Engineer: The target is a 3'-5' exonuclease domain-containing protein from Mesangiospermae.

Target sequence: MGRRDHLPVRREPRRGGPGRRVAAHPIRSMSNKSATLQLCIDRKCLILQLFYMDEIPGSISGFLLNPNFTFVGIEVGDDVLKLKNEYGLECGSCVDIREAAKERWPGRFRRPGLKDLAWEVCGLWMRKAKHVCMSNWEARVLNEEQVEYACIDAFASYKIGHKLLIEKS

Starting minibinder: MTAEERLEALRRILAEASGSSGRAAAVSFARIRIGSRDDRRERSEIELMVMVLNLRDTPGREPAYRAALAELRRPD

In silico complex, binder last:
Amino acid sequence: MGRRDHLPVRREPRRGGPGRRVAAHPIRSMSNKSATLQLCIDRKCLILQLFYMDEIPGSISGFLLNPNFTFVGIEVGDDVLKLKNEYGLECGSCVDIREAAKERWPGRFRRPGLKDLAWEVCGLWMRKAKHVCMSNWEARVLNEEQVEYACIDAFASYKIGHKLLIEKS
Amino acid sequence: MTAEERLEALRRILAEASGSSGRAAAVSFARIRIGSRDDRRERSEIELMVMVLNLRDTPGREPAYRAALAELRRPD
Repeated sequence: MGRRDHLPVRREPRRGGPGRRVAAHPIRSMSNKSATLQLCIDRKCLILQLFYMDEIPGSISGFLLNPNFTFVGIEVGDDVLKLKNEYGLECGSCVDIREAAKERWPGRFRRPGLKDLAWEVCGLWMRKAKHVCMSNWEARVLNEEQVEYACIDAFASYKIGHKLLIEKS
Repeated sequence: MTAEERLEALRRILAEASGSSGRAAAVSFARIRIGSRDDRRERSEIELMVMVLNLRDTPGREPAYRAALAELRRPD
């Protein structure tokens, strides 16, 4: 439960919906099956190599279903469907940040990618090396470039969602 | 909510991944720092802490897990 919206003499940012927190869970795939799931809140990110999990820890499912979080991403509904079909993971609440951005600024965007939104909404410049994007995400151990790439991707989604859904400025 | 409350879900995942009860896959942790540039573009600077937990009984996992827990608890 957050702070009351109409505290006297205070100009607090209004919260959207009950218990809102923003998180991101983008996925990386090499084949038809998702290899990794990134979970980002604030400036902390976990990269989960789902491809190598014999059993999905229940805490992952509990996090994705936690009603205190709204999960964000570009076409996040497609990611949710893949996670459900491939791993039985469900997400409780998600918002497509491409659609949210288009709604917030009608006519400003045609079909923005993540890099476009990060720059236009947050002023965040994303370095996205193509050779890392096309790397082997089913690798037994992810190298530092892959971890950085995945984390930047998740953090950008988180920041865009936070700006659009929490700050609304 | 406090920063600790917001991050509790991540903390639980990290703790469960370190346990011996399951075959939790590799988990990497990164803490993100954002640098600013004079030219009005911000570049993401990431202080990365990479931890591979328990894919196949790797012998070095406990120090990496403890380091990741410590980093998760650090304020942003």

Analyst: None of these binders has been made or tested, so every structure and outcome is a prediction.

Engineer: What does A26→L + I46→Y do to the binder?

Analyst: It scores below the starting design, which remains the current lead. Neither original residue has a lasting target contact. The new leucine rests against target L46, while the tyrosine finds no partner. The binder shifts, and its E16 loses a hydrogen bond to the target's G58 backbone. Added bulk may be responsible, but the swaps cannot be judged separately.

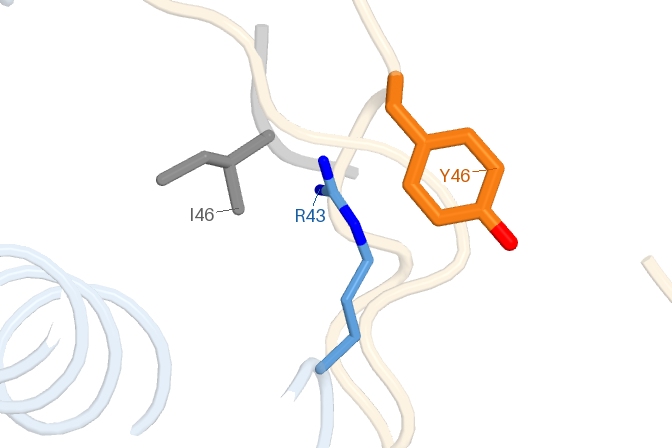
Binder I46→Y beside target R43, with the old side chain gray, the new one orange and the target blue. Each close-up shows one of several predicted models, with close polar atoms joined by dashes; only those that persist from model to model count as bonds in the text.

Engineer: What about R6→M + R41→I?

Analyst: That variant scores far below the current lead. Binder R6, in the first helix, forms a salt bridge with target D42, whereas R41 sits in a loop without a steady partner. The variant cannot be placed reliably on the target. Removing the bridging charge is a plausible cause, though R41→I could contribute.

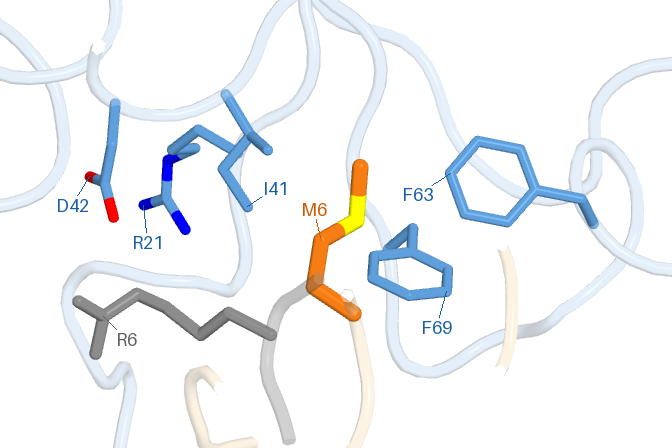
Binder R6→M with target R21, I41, D42, F63 and F69.

Engineer: And E16→F + L72→E?

Analyst: The pair scores far below the current lead. Binder E16 hydrogen-bonds to target S59 and the G58 backbone, which a phenylalanine side chain cannot do. Binder L72, in the third helix, leans on target K44. The variant's placement is too uncertain to show new contacts, and either swap could be at fault.

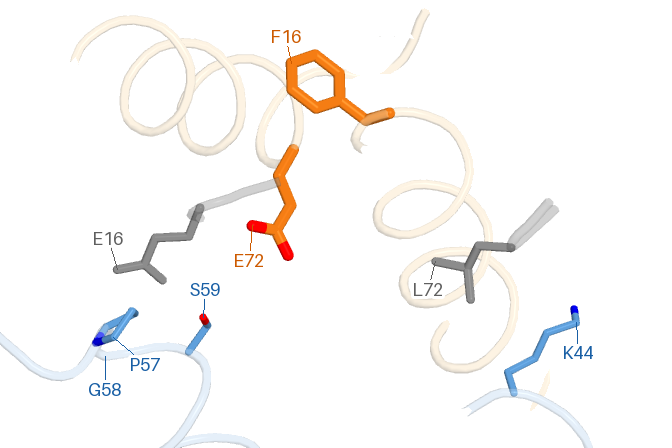
Binder E16→F + L72→E with target K44, P57, G58 and S59, overlaid on the earlier pose.

Engineer: How does R41→S + R74→P fare?

Analyst: It scores about level with the current lead and is not kept. Binder position 41 stays unengaged. Proline at 74 loses the backbone hydrogen bond to target K44, while binder N54 gains a hydrogen bond to target Q49. The tail's bond may be dispensable, or its loss may be offset.

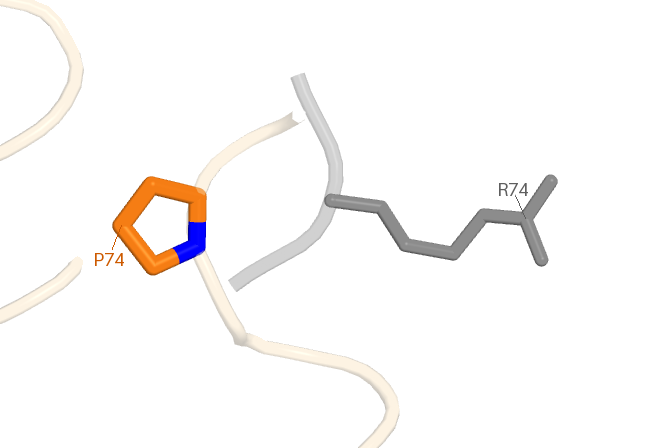
Binder R74→P, with no target residue near enough to draw.

Engineer: What happens with V27→I?

Analyst: The score is essentially unchanged, so valine stays. In this comparison, neither side chain on the binder's first strand holds a steady target contact, which may explain why the extra carbon matters little.

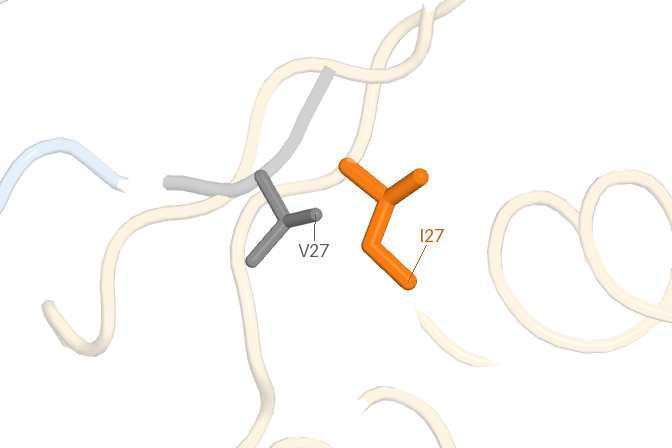
Binder V27→I, with no target residue in drawing range.

Engineer: And R6→I?

Analyst: This scores below the current lead. Isoleucine nestles against target V22, I41 and F63 but gives up the salt bridge to target D42. Binder L10 and I13 also lose some packing. Together with the methionine variant, this suggests that hydrophobic contact is a poor substitute for arginine's charge here.

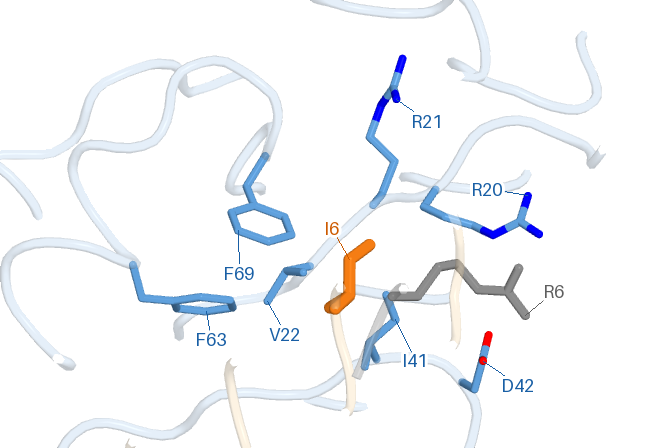
Binder R6→I with target residues including V22, I41, D42 and F63.

Engineer: What does E42→D do?

Analyst: It roughly ties with the current lead and is set aside. The swap shortens a binder loop side chain while preserving its charge, and neither version engages the target consistently.

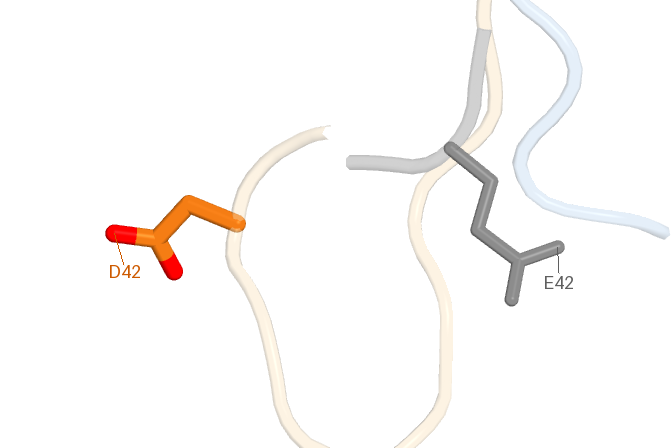
Binder E42→D, with no target residue close enough to show.

Engineer: How about A9→P + M51→R?

Analyst: That variant scores above the current lead and replaces it. Binder A9 touches target F63, while proline reaches F69 as well. Position 51, on the second strand, has no stable target contact before or after. Elsewhere, binder R12, I13 and I34 gain packing against target S59, L48 and R43 respectively, though binder L10 leaves target F63. Proline often strains a helix, but its nonpolar ring may suit this aromatic patch. Neither swap can take the credit alone.

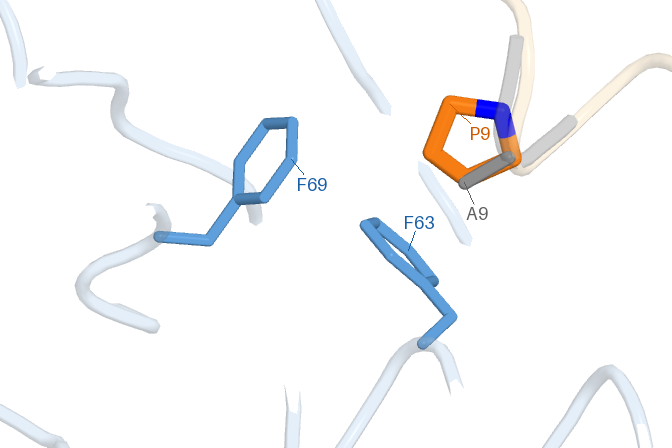
Binder A9→P with target F63 and F69.

Engineer: With those carried forward, what does A17→V do?

Analyst: It scores below the current lead. Alanine and valine both just graze target P57. Farther away, binder R37 gains contacts with target W119 and G123, but binder A30 loses its backbone pairing with target C45, and nearby strand packing loosens. The contacts at position 17 do not explain the drop.

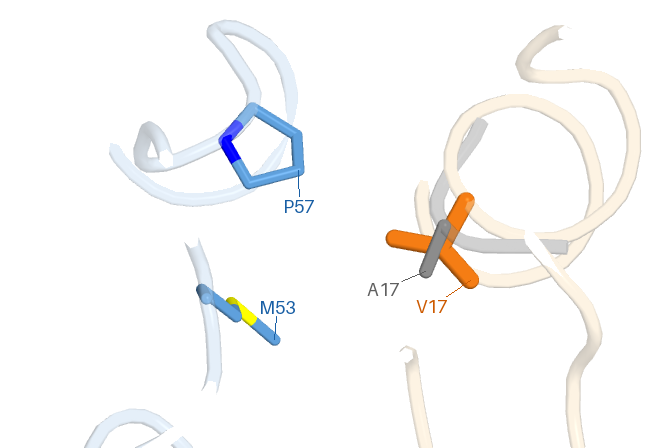
Binder A17→V with target M53 and P57.

Engineer: And N54→D?

Analyst: The score falls below the current lead's. Binder N54 lies against target V141, whereas aspartate forms a salt bridge with target R43 in a shifted pose. Binder E45 gains hydrogen bonds, but binder I34 leaves target F155 and binder S44 loses backbone pairing with target W125. The rearrangement seems to cost more than the bridge supplies.

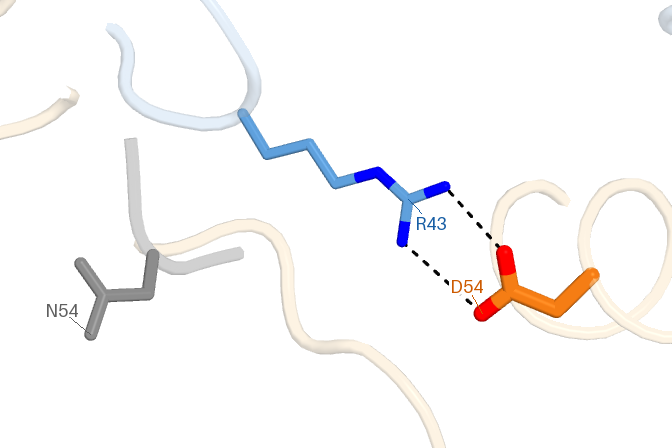
Binder N54→D with target R43.

Engineer: What comes of R23→N?

Analyst: It scores above the current lead and is carried forward. Binder R23, in the second helix, uses its backbone to hydrogen-bond to target D54. Asparagine bonds to the backbone of target D54 and E55 and rests on M53. Binder A26 also settles against target Y52 and M53, and binder I46 against target L124. A short amide is well suited to bonding with exposed backbone, and may let the helix sit closer.

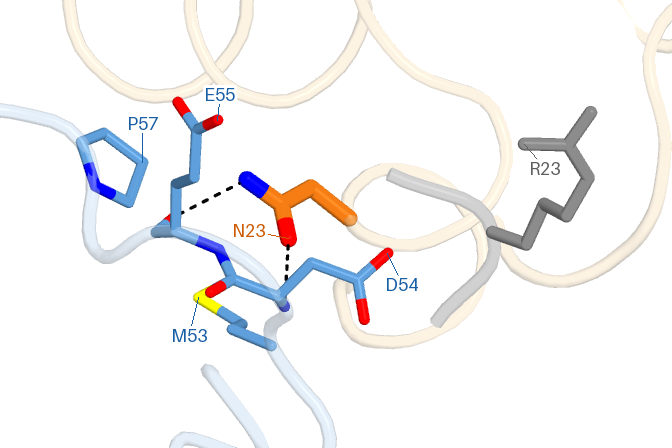
Binder R23→N with target M53, D54, E55 and P57.

Engineer: How does L7→F + I34→V compare?

Analyst: It scores below the new lead. Binder L7 touches target I41 and K44, but phenylalanine keeps only K44. Binder I34 spans target R43, L124 and F155, and the shorter valine no longer reaches L124. Each position gives up hydrophobic packing, so either could account for the result.

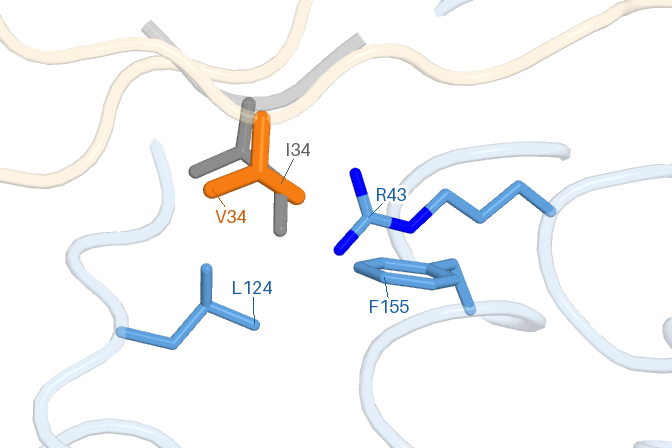
Binder I34→V with target R43, L124 and F155.

Engineer: What about F29→Y + V52→H?

Analyst: This variant scores on a par with the current lead, which stays. Tyrosine preserves phenylalanine's contacts with target K44 and L46, and histidine sits on target V147 as valine does. Binder R31 loses touch with target K44, but both strand positions appear to tolerate added polarity.

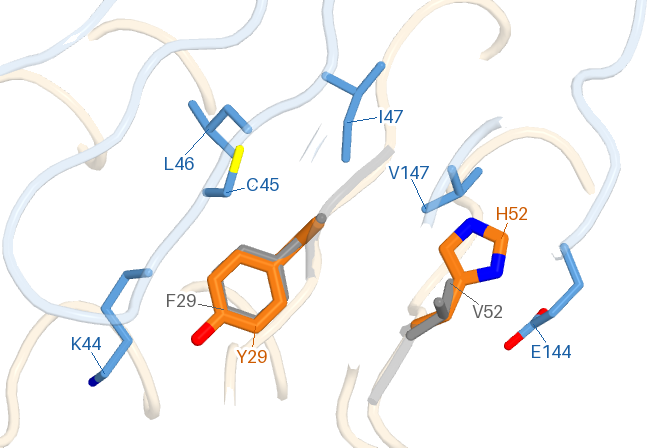
Binder F29→Y + V52→H with target residues including K44, L46 and V147.

Engineer: And A25→Q?

Analyst: That swap scores below the current lead. Binder A25 only brushes target Q49, while glutamine hydrogen-bonds to target R140. However, binder S28 loses packing with target I47, binder I34 leaves target L124, and binder R31 approaches the similarly charged target K44. Those changes may outweigh the new bond.

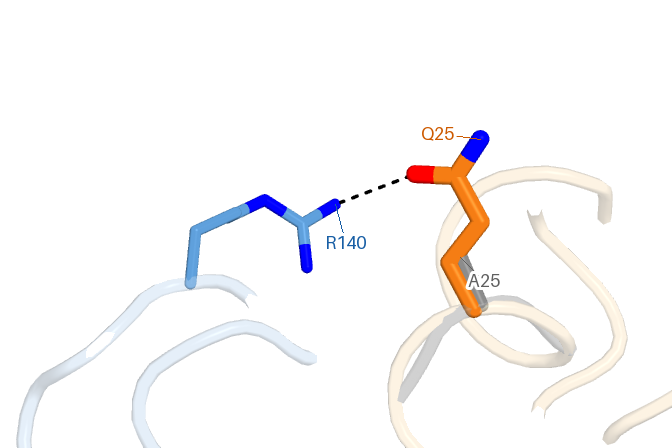
Binder A25→Q with target R140.

Engineer: What does A17→V do now that N23 is in place?

Analyst: Again it scores below the current lead. Here alanine has no lasting contact, and valine merely skims target P57. Binder I34 loses target L124, and binder I46 loses backbone pairing with target W125. Both valine variants disturb strand pairing elsewhere, which suggests an indirect effect.

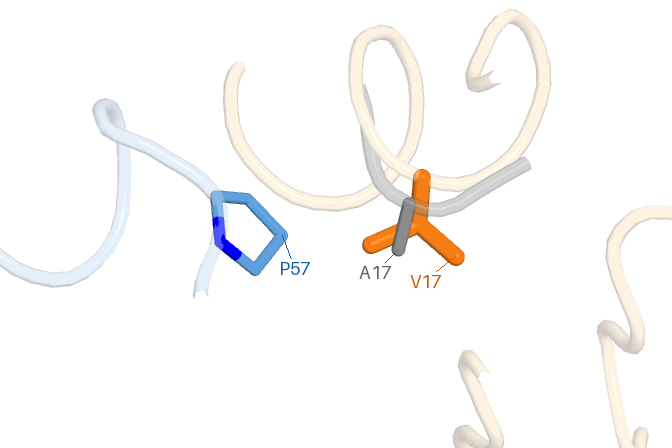
Binder A17→V with target P57.

Engineer: How does N23→H fare?

Analyst: It scores far below the current lead. Histidine rests on target E55 and keeps the bond to its backbone, but loses asparagine's contacts with target M53 and D54. The binder moves, separating its A26 from target Y52 and M53 and breaking its I46 pairing with target W125. This site seems to fit a compact amide better than a ring or a long arginine.

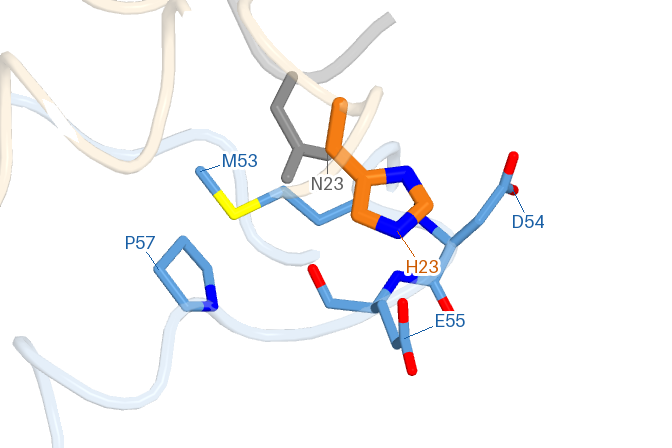
Binder N23→H with target M53, D54, E55 and P57.

Engineer: Which design is best overall?

Analyst: The one carrying A9→P + R23→N + M51→R. It scores far above the start, and its interface is predicted with confidence.

Final sequence: MTAEERLEPLRRILAEASGSSGNAAAVSFARIRIGSRDDRRERSEIELMVRVLNLRDTPGREPAYRAALAELRRPD

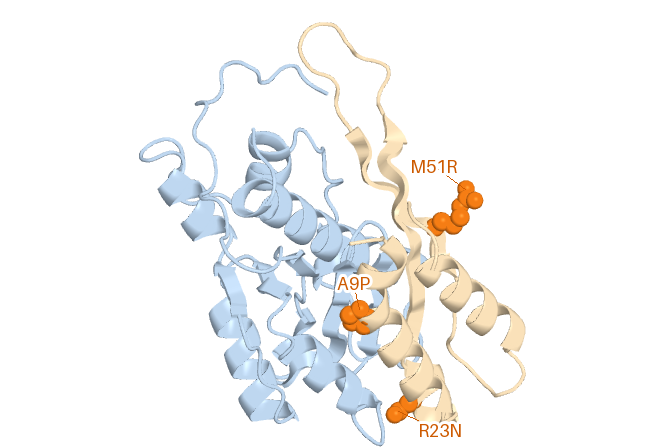
The final complex, with the target pale blue, the binder pale orange and the side chains changed by A9→P + R23→N + M51→R as orange spheres.

Engineer: So what does this target want from a binder?

Analyst: The predictions favor a nonpolar helix face, with binder L7, P9, L10 and I13 covering target I41, L46, I60, F63 and F69, although P9's benefit is not separated from R51's. Polar anchors flank that face: a positive R6 for target D42, and a hydrogen-bonding E16 for target G58 and S59. The clearest single gain is asparagine at binder position 23, bonding to the target backbone at D54 and E55.

They also favor intact strand pairing. Binder S28, A30 and I32 pair with target I47, C45 and R43, and binder I46 with target W125. Hydrophobic side chains accompany these bonds, with binder I34 reaching target L124 and F155, and binder L48 meeting target I152 and F155. Binder positions 29 and 52 appear more forgiving.

The predictions argue against hydrophobic replacements for the polar anchors and against the larger side chains tried at binder positions 17, 23 and 25. The same caution applies to bulk at 7 and 26 and a shorter residue at 34, though those, like 16, are seen only in paired swaps. A new salt bridge or hydrogen bond is not expected to help if it displaces existing packing and backbone pairing.